User: What is the target?

Reply: It is 30S ribosomal protein S17 from the wheat leaf rust fungus Puccinia triticina, possibly just one domain of it.

User: Here are the sequences.

Target: LRTTPSASSMSLLAVAKPIAKPVVGVVIQSGIQPKTVKVLRTTQVLHRVVPKAIKKSVVYTVHDEKNSARRGDKVEIIPAGRRISTNKTYALSQILR

Starting nanobody: QVQLQESGGGLVQAGGSLRLSCAASGSVSSALYMGWYRQAPGKQRELLASIIDDGDTDYADSVKDRFTISRDNAKNTVYLQINSLKPEDTAVYYCNSFYEYSEDSFRDYWGQGTQVTVSS

Predicted starting complex, target first:
């Protein structure tokens, strides 16, 4: 690992490792399983080989430690950095108002 | 635009079963999420079961041994099999979906509901 930019002053050259970008979506389900929400995200995928935007929709299973999100909330989620449980690799970052 | 229509409710004796249907019509590419709720008089609407496009299902603990959600993508229809019915299951049952509408917006769609009445 990676981890620590450590090994020597050469680590200054490896200053930035990719940071997982937060994503935004809408909570479509909460309250059935503890600390768990489902978040719907639709993005437009625009690739250099695709001549037009294509919509892609994904449902994420997201960890909500404080049971704070409710259905209809617009939220920001981030990769949890590890698998929290089956299909739950994202965590709630904040609820957007 | 999407319309949801529930059917299959009615009067049934305790211990009986019903199969509720939710048919989606309109401009549907496919539902990413379908949920079944119910609301008894004077109570809050309660989520019972859900199914997402990959087939993953969730159930409220109060019903998971008696209710089964499934869907038929060819008919754009989701079903809720409700078994071993009790008088406390009496309620209006609603289906719900989120559909991609356009751009970065999602629409929350509800059916009109179907009444289930369980007599003792």
């Amino acid at each position: 690992l990676r981890t620590t930019p450590s090994a020597s002053s050469m680590s200054l050259l490896a200053v930035a490792k990719p940071i997982a970008k937060p994503v935004v979506g809408v909570v479509i389900q909460s309250g059935i399983q503890p600390k768990t929400v489902k978040v719907l995200r639709t993005t437009q995928v625009l690739h250099r080989v695709v001549p037009k935007a294509i919509k892609k929709s994904v449902v994420y299973t997201v960890h909500d430690e404080k049971n704070s999100a409710r259905r209809g909330d617009k939220v920001e989620i981030i990769p949890a950095g590890r698998r929290i449980s089956t299909n739950k690799t994202y965590a709630l970052s904040q609820i957007l108002r | 635009q999407v319309q949801l229509q529930e059917s299959g409710g009615g009067l049934v004796q305790a211990g009986g079963s019903l199969r509720l249907s939710c048919a989606a019509s309109g401009s549907v590419s496919s539902a990413l999420y379908m949920g079944w709720y119910r609301q008894a008089p004077g109570k809050q609407r309660e989520l019972l079961a859900s199914i997402i496009d990959d087939g993953d299902t969730d159930y409220a603990d109060s019903v998971k041994d008696r209710f089964t959600i499934s869907r038929d993508n060819a008919k754009n229809t989701v079903y809720l099999q409700i078994n071993s019915l009790k008088p406390e299951d009496t309620a209006v049952y609603y289906c719900n979906s989120f559909y991609e509408y356009s751009e970065d917006s999602f629409r929350d769609y509800w059916g009109q509901g179907t009444q289930v009445t369980v007599s003792s």

Where is the site?

Reply: It spans target strand residues Val26 to Gln29, Lys38, Leu40, Val59, Gly72 and Lys74, plus loop residues Ser30, Ile32, Gln33 and Arg71. Numbering is sequential along each chain, without an antibody scheme. All structures and outcomes here are computed, with no experimental check. Each step substitutes binder residues in the best design so far, the reference.

User: How would affinity compare with Y33D/F106Y?

Reply: Predicted affinity is lower than the reference. CDR1 gains an acid and CDR3 a hydroxyl, but neither this variant nor the starting design is placed reliably on the target, so contacts cannot say why.

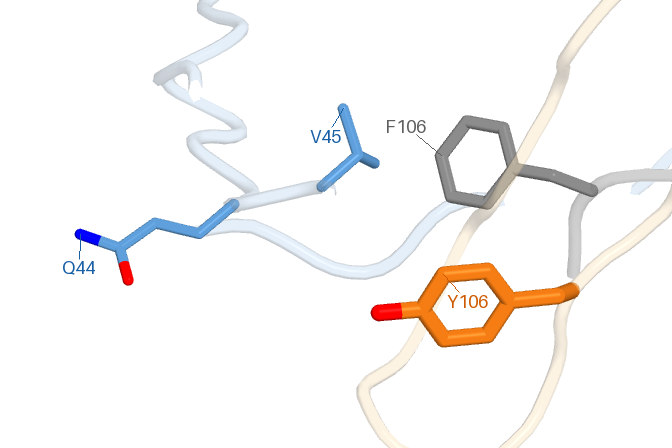
F106Y near target Gln44 and Val45, with the old side chain gray, the new one orange and target residues blue. Only one of the repeated predictions is pictured each time, with dashes for its possible hydrogen bonds; the text follows the consensus of the predictions, so the two can differ.

User: How does F98D compare with the reference?

Reply: It falls short in the prediction. A CDR3 aromatic ring becomes a small charged group, with no dependable binding position to interpret.

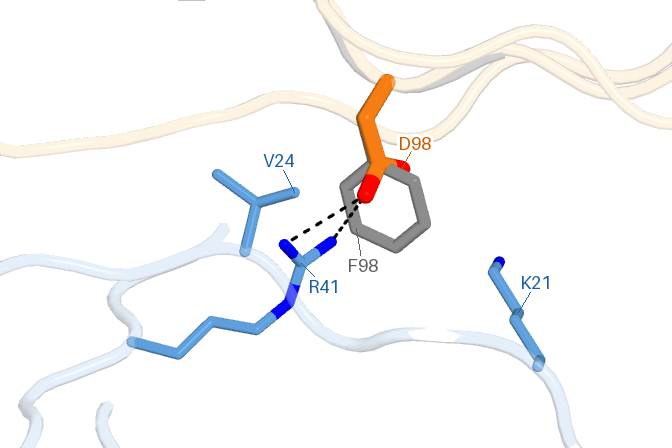
F98D with target Lys21, Val24 and Arg41.

User: Does S102Y strengthen, weaken or preserve binding?

Reply: It preserves predicted binding, so the reference stays. The larger CDR3 side chain finds no lasting partner on the target.

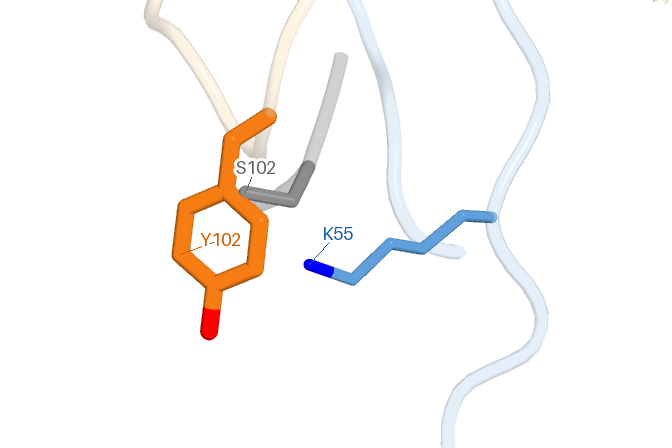
S102Y with target Lys55.

User: Would D108S tighten or loosen the grip?

Reply: Loosen it, by prediction. CDR3 loses a negative charge, which might matter against so basic a target, but the placement remains uncertain.

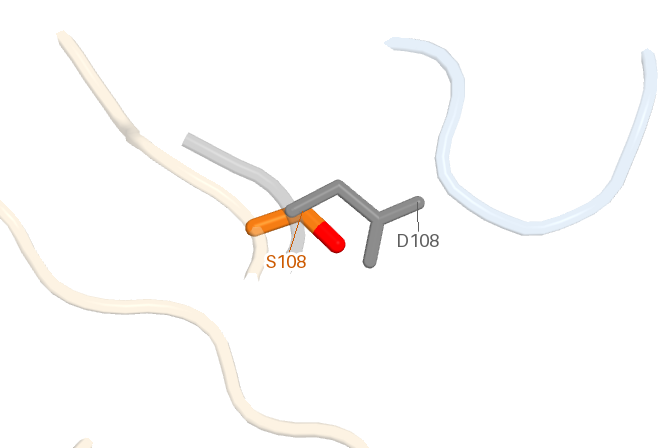
D108S, with no target residue close enough to draw.

User: Judge D58T/D108Y: does binding drop?

Reply: Yes, predicted binding drops. CDR2 and CDR3 each lose an acid, and no trustworthy contacts separate their effects.

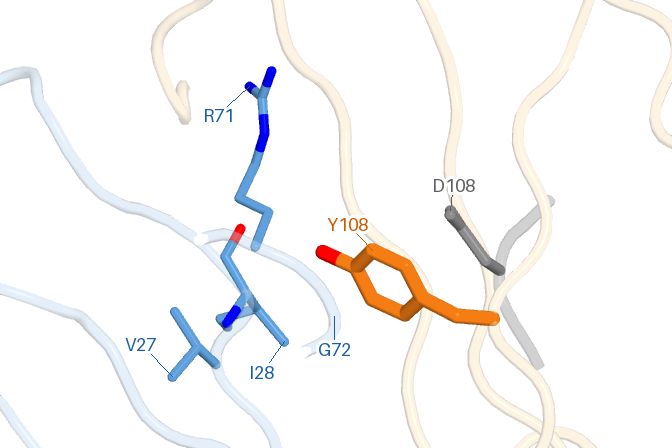
D108Y with target Val27, Ile28, Arg71 and Gly72.

User: Imagine only I52A changes. What happens to affinity?

Reply: Predicted affinity is comparable, and the reference stays. Trimming this CDR2 side chain leaves the binder's position just as unresolved.

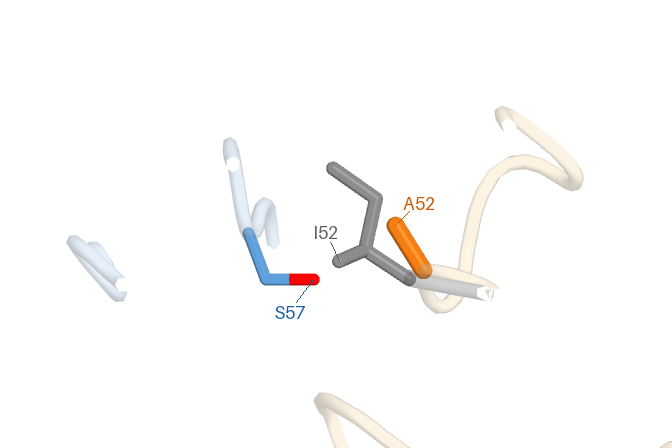
I52A with target Ser57.

User: How does D58S/S102L measure up?

Reply: It is predicted to trail the reference. CDR2 loses an acid and CDR3 gains a hydrophobic group, again without a clear interface to explain the result.

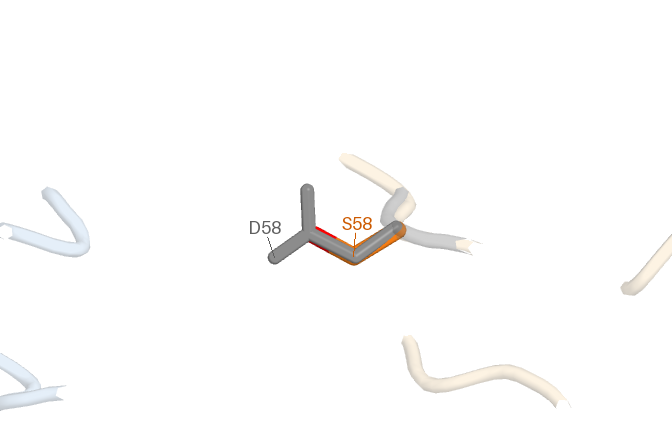
D58S, with no target residue close enough to draw.

User: What is your estimate for Y59T/D108S?

Reply: It weakens predicted binding. The placement is unsettled, and since D108S also loses alone, the CDR2 substitution cannot be singled out.

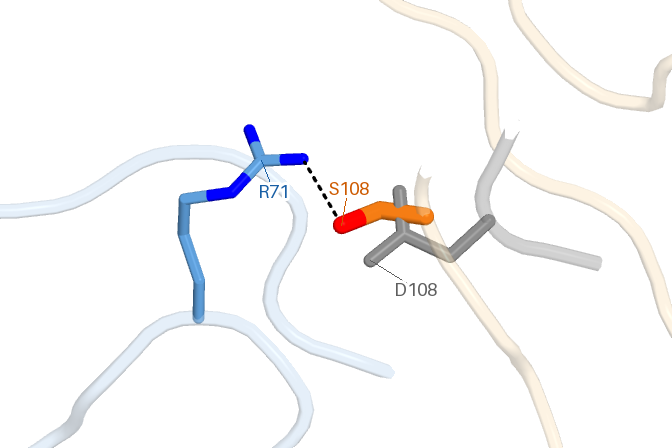
D108S with target Arg71.

User: Is the grip tighter or looser with Y33M/I52L?

Reply: Much tighter, by prediction, and this becomes the reference. The binder now has a defined position: its Met33 in CDR1 lies against target Arg71, and its Leu52 in CDR2 meets target Ile28 and Val59. Flexible methionine and differently branched leucine may fit these nonpolar surfaces better, arginine's stem included, though neither substitution is isolated.

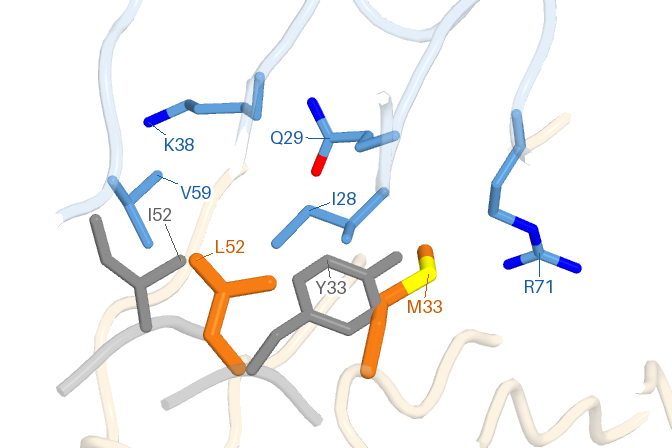
Y33M/I52L with target Ile28, Gln29, Lys38, Val59 and Arg71.

User: Does binding drop with S50Q/D58V?

Reply: Yes, predicted binding drops steeply, and the defined placement disappears. In the reference, CDR2 residues Ser50 and Asp58 both hydrogen-bond to target Gln29, and Asp58 also touches target Ile32. Glutamine may be too long, while valine's side chain cannot hydrogen-bond.

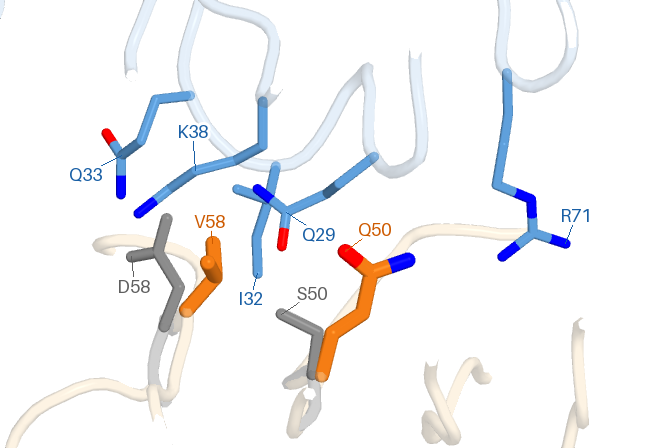
S50Q/D58V on the earlier pose, with target Gln29, Ile32 and Gln33.

User: How would affinity compare with Y59W alone?

Reply: Predicted affinity is far lower, with no reliable placement. Binder Tyr59 hydrogen-bonds to target Gln33 through backbone, which tryptophan could in principle preserve, so that contact does not explain the loss. The side chain may help shape CDR2.

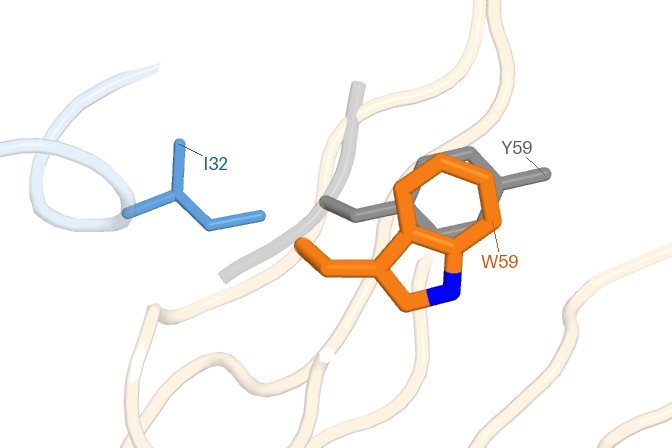
Y59W with target Ile32.

User: How does D58S/D108G compare?

Reply: It falls far short in the prediction and no longer docks convincingly. Binder Asp58 contacts target Gln29 and Ile32, while Asp108 forms a salt bridge with target Arg71. Serine has less reach and glycine cannot pair with a charge, so either may contribute.

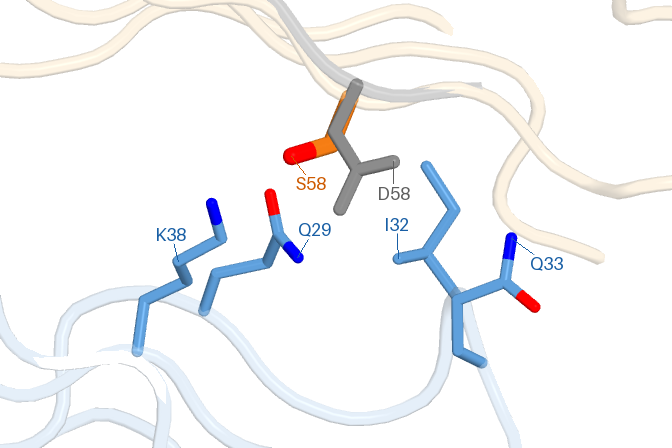
D58S on the earlier pose, with target Gln29, Ile32, Gln33 and Lys38.

User: Does L52T/D58L strengthen, weaken or preserve binding?

Reply: It greatly weakens predicted binding, leaving the position uncertain. Threonine offers target Ile28 and Val59 less nonpolar surface than Leu52, and leucine cannot replace Asp58's hydrogen bond to target Gln29. Both are plausible costs.

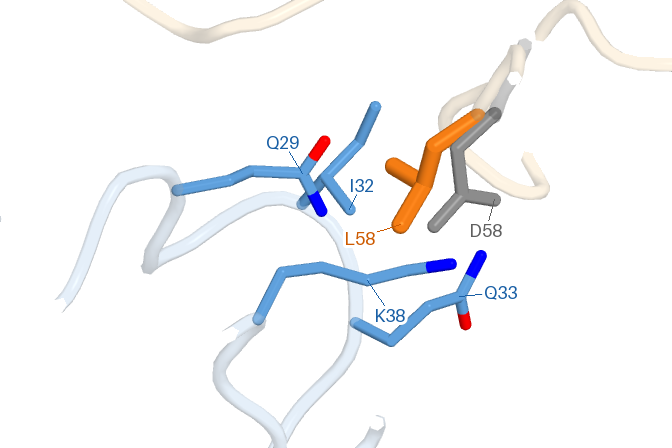
D58L on the earlier pose, with target Gln29, Ile32, Gln33 and Lys38.

User: Would Y59V/N96A tighten or loosen the grip?

Reply: Loosen it sharply, by prediction, with no settled interface. Alanine cannot make the hydrogen bond from CDR3's Asn96 to target Arg71. Valine also replaces Tyr59, whose particular shape may support the backbone bond to target Gln33.

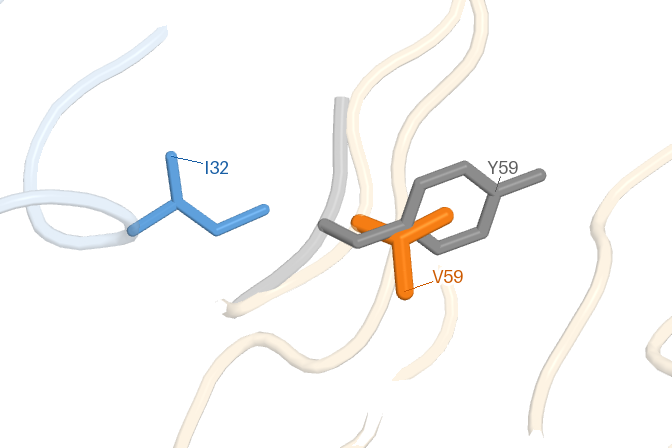
Y59V on the earlier pose, with target Ile32.

User: Judge S30R/M34E: does binding drop?

Reply: No, predicted binding climbs, making this the reference. Neither CDR1 position touches the target consistently before or after, and binder Met33 loses its contact with target Arg71. The contacts do not explain the gain, which might reflect a change in loop shape.

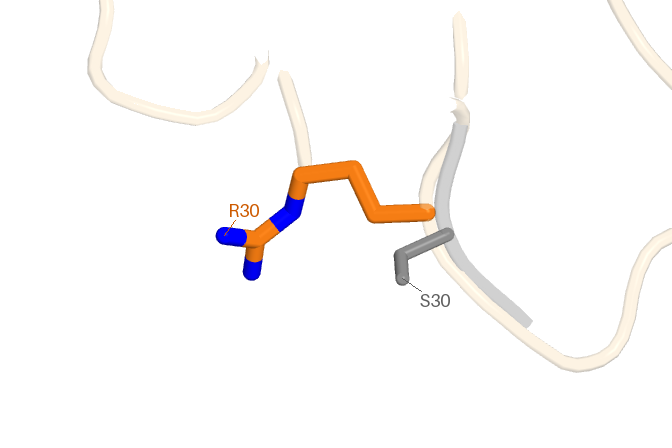
S30R, with no target residue close enough to draw.

User: What happens to affinity with D53I?

Reply: Predicted affinity is higher, and this becomes the reference. Asp53 in CDR2 has no steady partner, whereas isoleucine just grazes target Leu40 and Val59. Binder Leu47, Leu52 and Asp54 gain contacts with target Gln29, Lys38 and Val59 respectively, while Phe98 leaves target Gly72. Removing a charge beside a hydrophobic patch may let CDR2 settle closer.

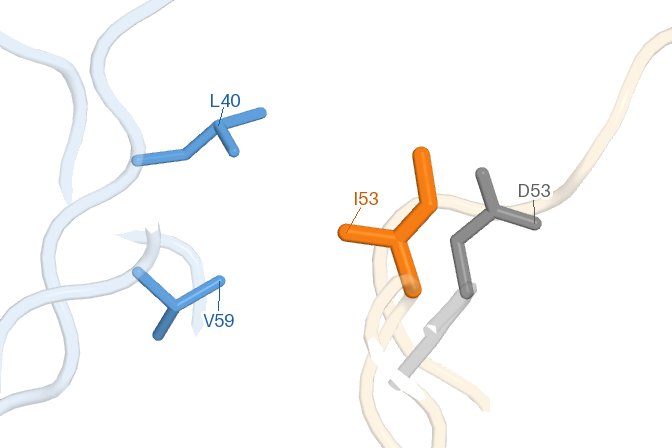
D53I with target Leu40 and Val59.

User: How does S29Y/A31I measure up?

Reply: It closely matches the reference in the prediction and is not kept. In CDR1, Tyr29 reaches target Lys55 where serine had no partner, while Ile31, like alanine, makes no steady contact. Binder Arg30 gains hydrogen bonds to target Thr42 and Ser57, but Asp104 loses its salt bridge to target Lys74. These may cancel out.

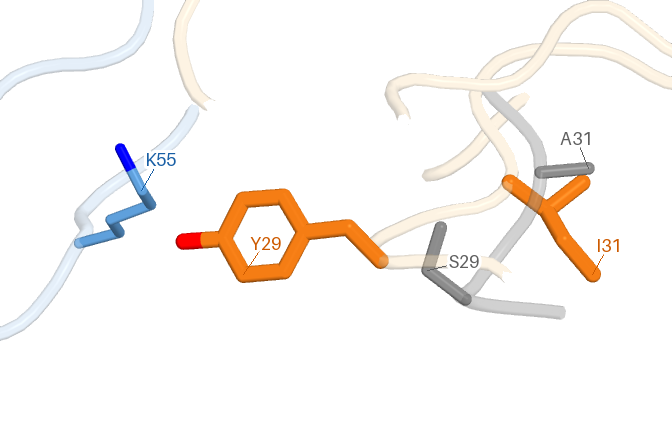
S29Y/A31I with target Lys55.

User: What is your estimate for L32Y/F98G?

Reply: It greatly weakens predicted binding. Binder Leu32 touches target Ile28 and Leu40, but tyrosine keeps only Leu40. Glycine loses Phe98's packing against target Ile28 and Arg71. Binder Phe106 picks up Ile28 and Glu100 pairs with target Lys55, apparently too little to replace the original hydrophobic fit.

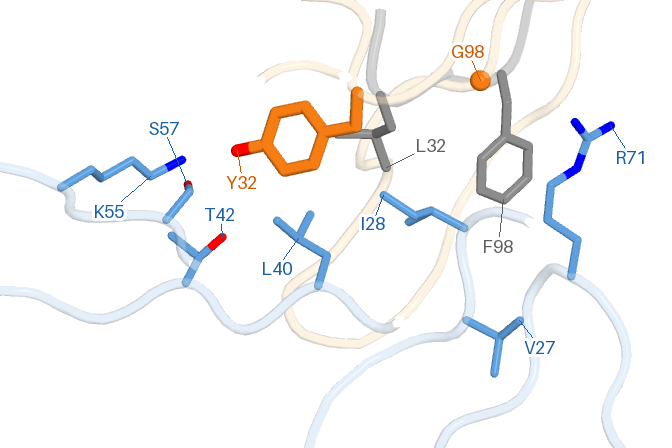
L32Y/F98G with target Ile28, Leu40, Lys55 and Arg71.

User: Which design is best overall?

Reply: The one carrying S30R/Y33M/M34E/I52L/D53I. It is predicted to bind far better than the start, with moderate confidence in its interface.

Its sequence: QVQLQESGGGLVQAGGSLRLSCAASGSVSRALMEGWYRQAPGKQRELLASILIDGDTDYADSVKDRFTISRDNAKNTVYLQINSLKPEDTAVYYCNSFYEYSEDSFRDYWGQGTQVTVSS

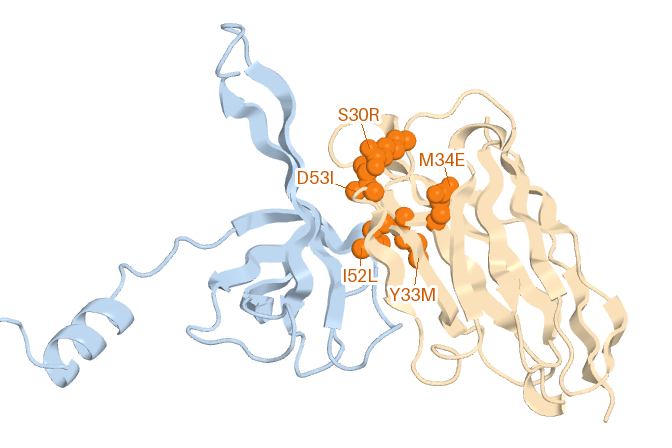
The final complex, with the target pale blue, the binder pale orange and substituted side chains as orange spheres.

User: What does this target want from a binder?

Reply: The predictions favor a hydrophobic center with polar partners around it. Binder Leu32, Leu52 and Phe98 cover target Ile28, Phe106 meets Val26, and a nonpolar residue at binder position 53 suits the edge near target Leu40 and Val59.

Target Gln29 takes a hydrogen bond from the binder's small Ser50 and packing from Met33 and Leu47. In this design, binder Asp58 and the Tyr59 backbone bond to target Gln33. The target's positive charges pair with binder acids: Lys38 with Asp56, Lys74 with Asp104, and Arg71 with Asp108, helped by a hydrogen bond from Asn96.

The predictions argue against replacing binder Tyr59, stripping the ring from Phe98, or removing the acids at 58 and 108, although Asp58 is only ever changed alongside another residue. Extra contacts at the rim bring no predicted gain when an existing salt bridge is lost with them.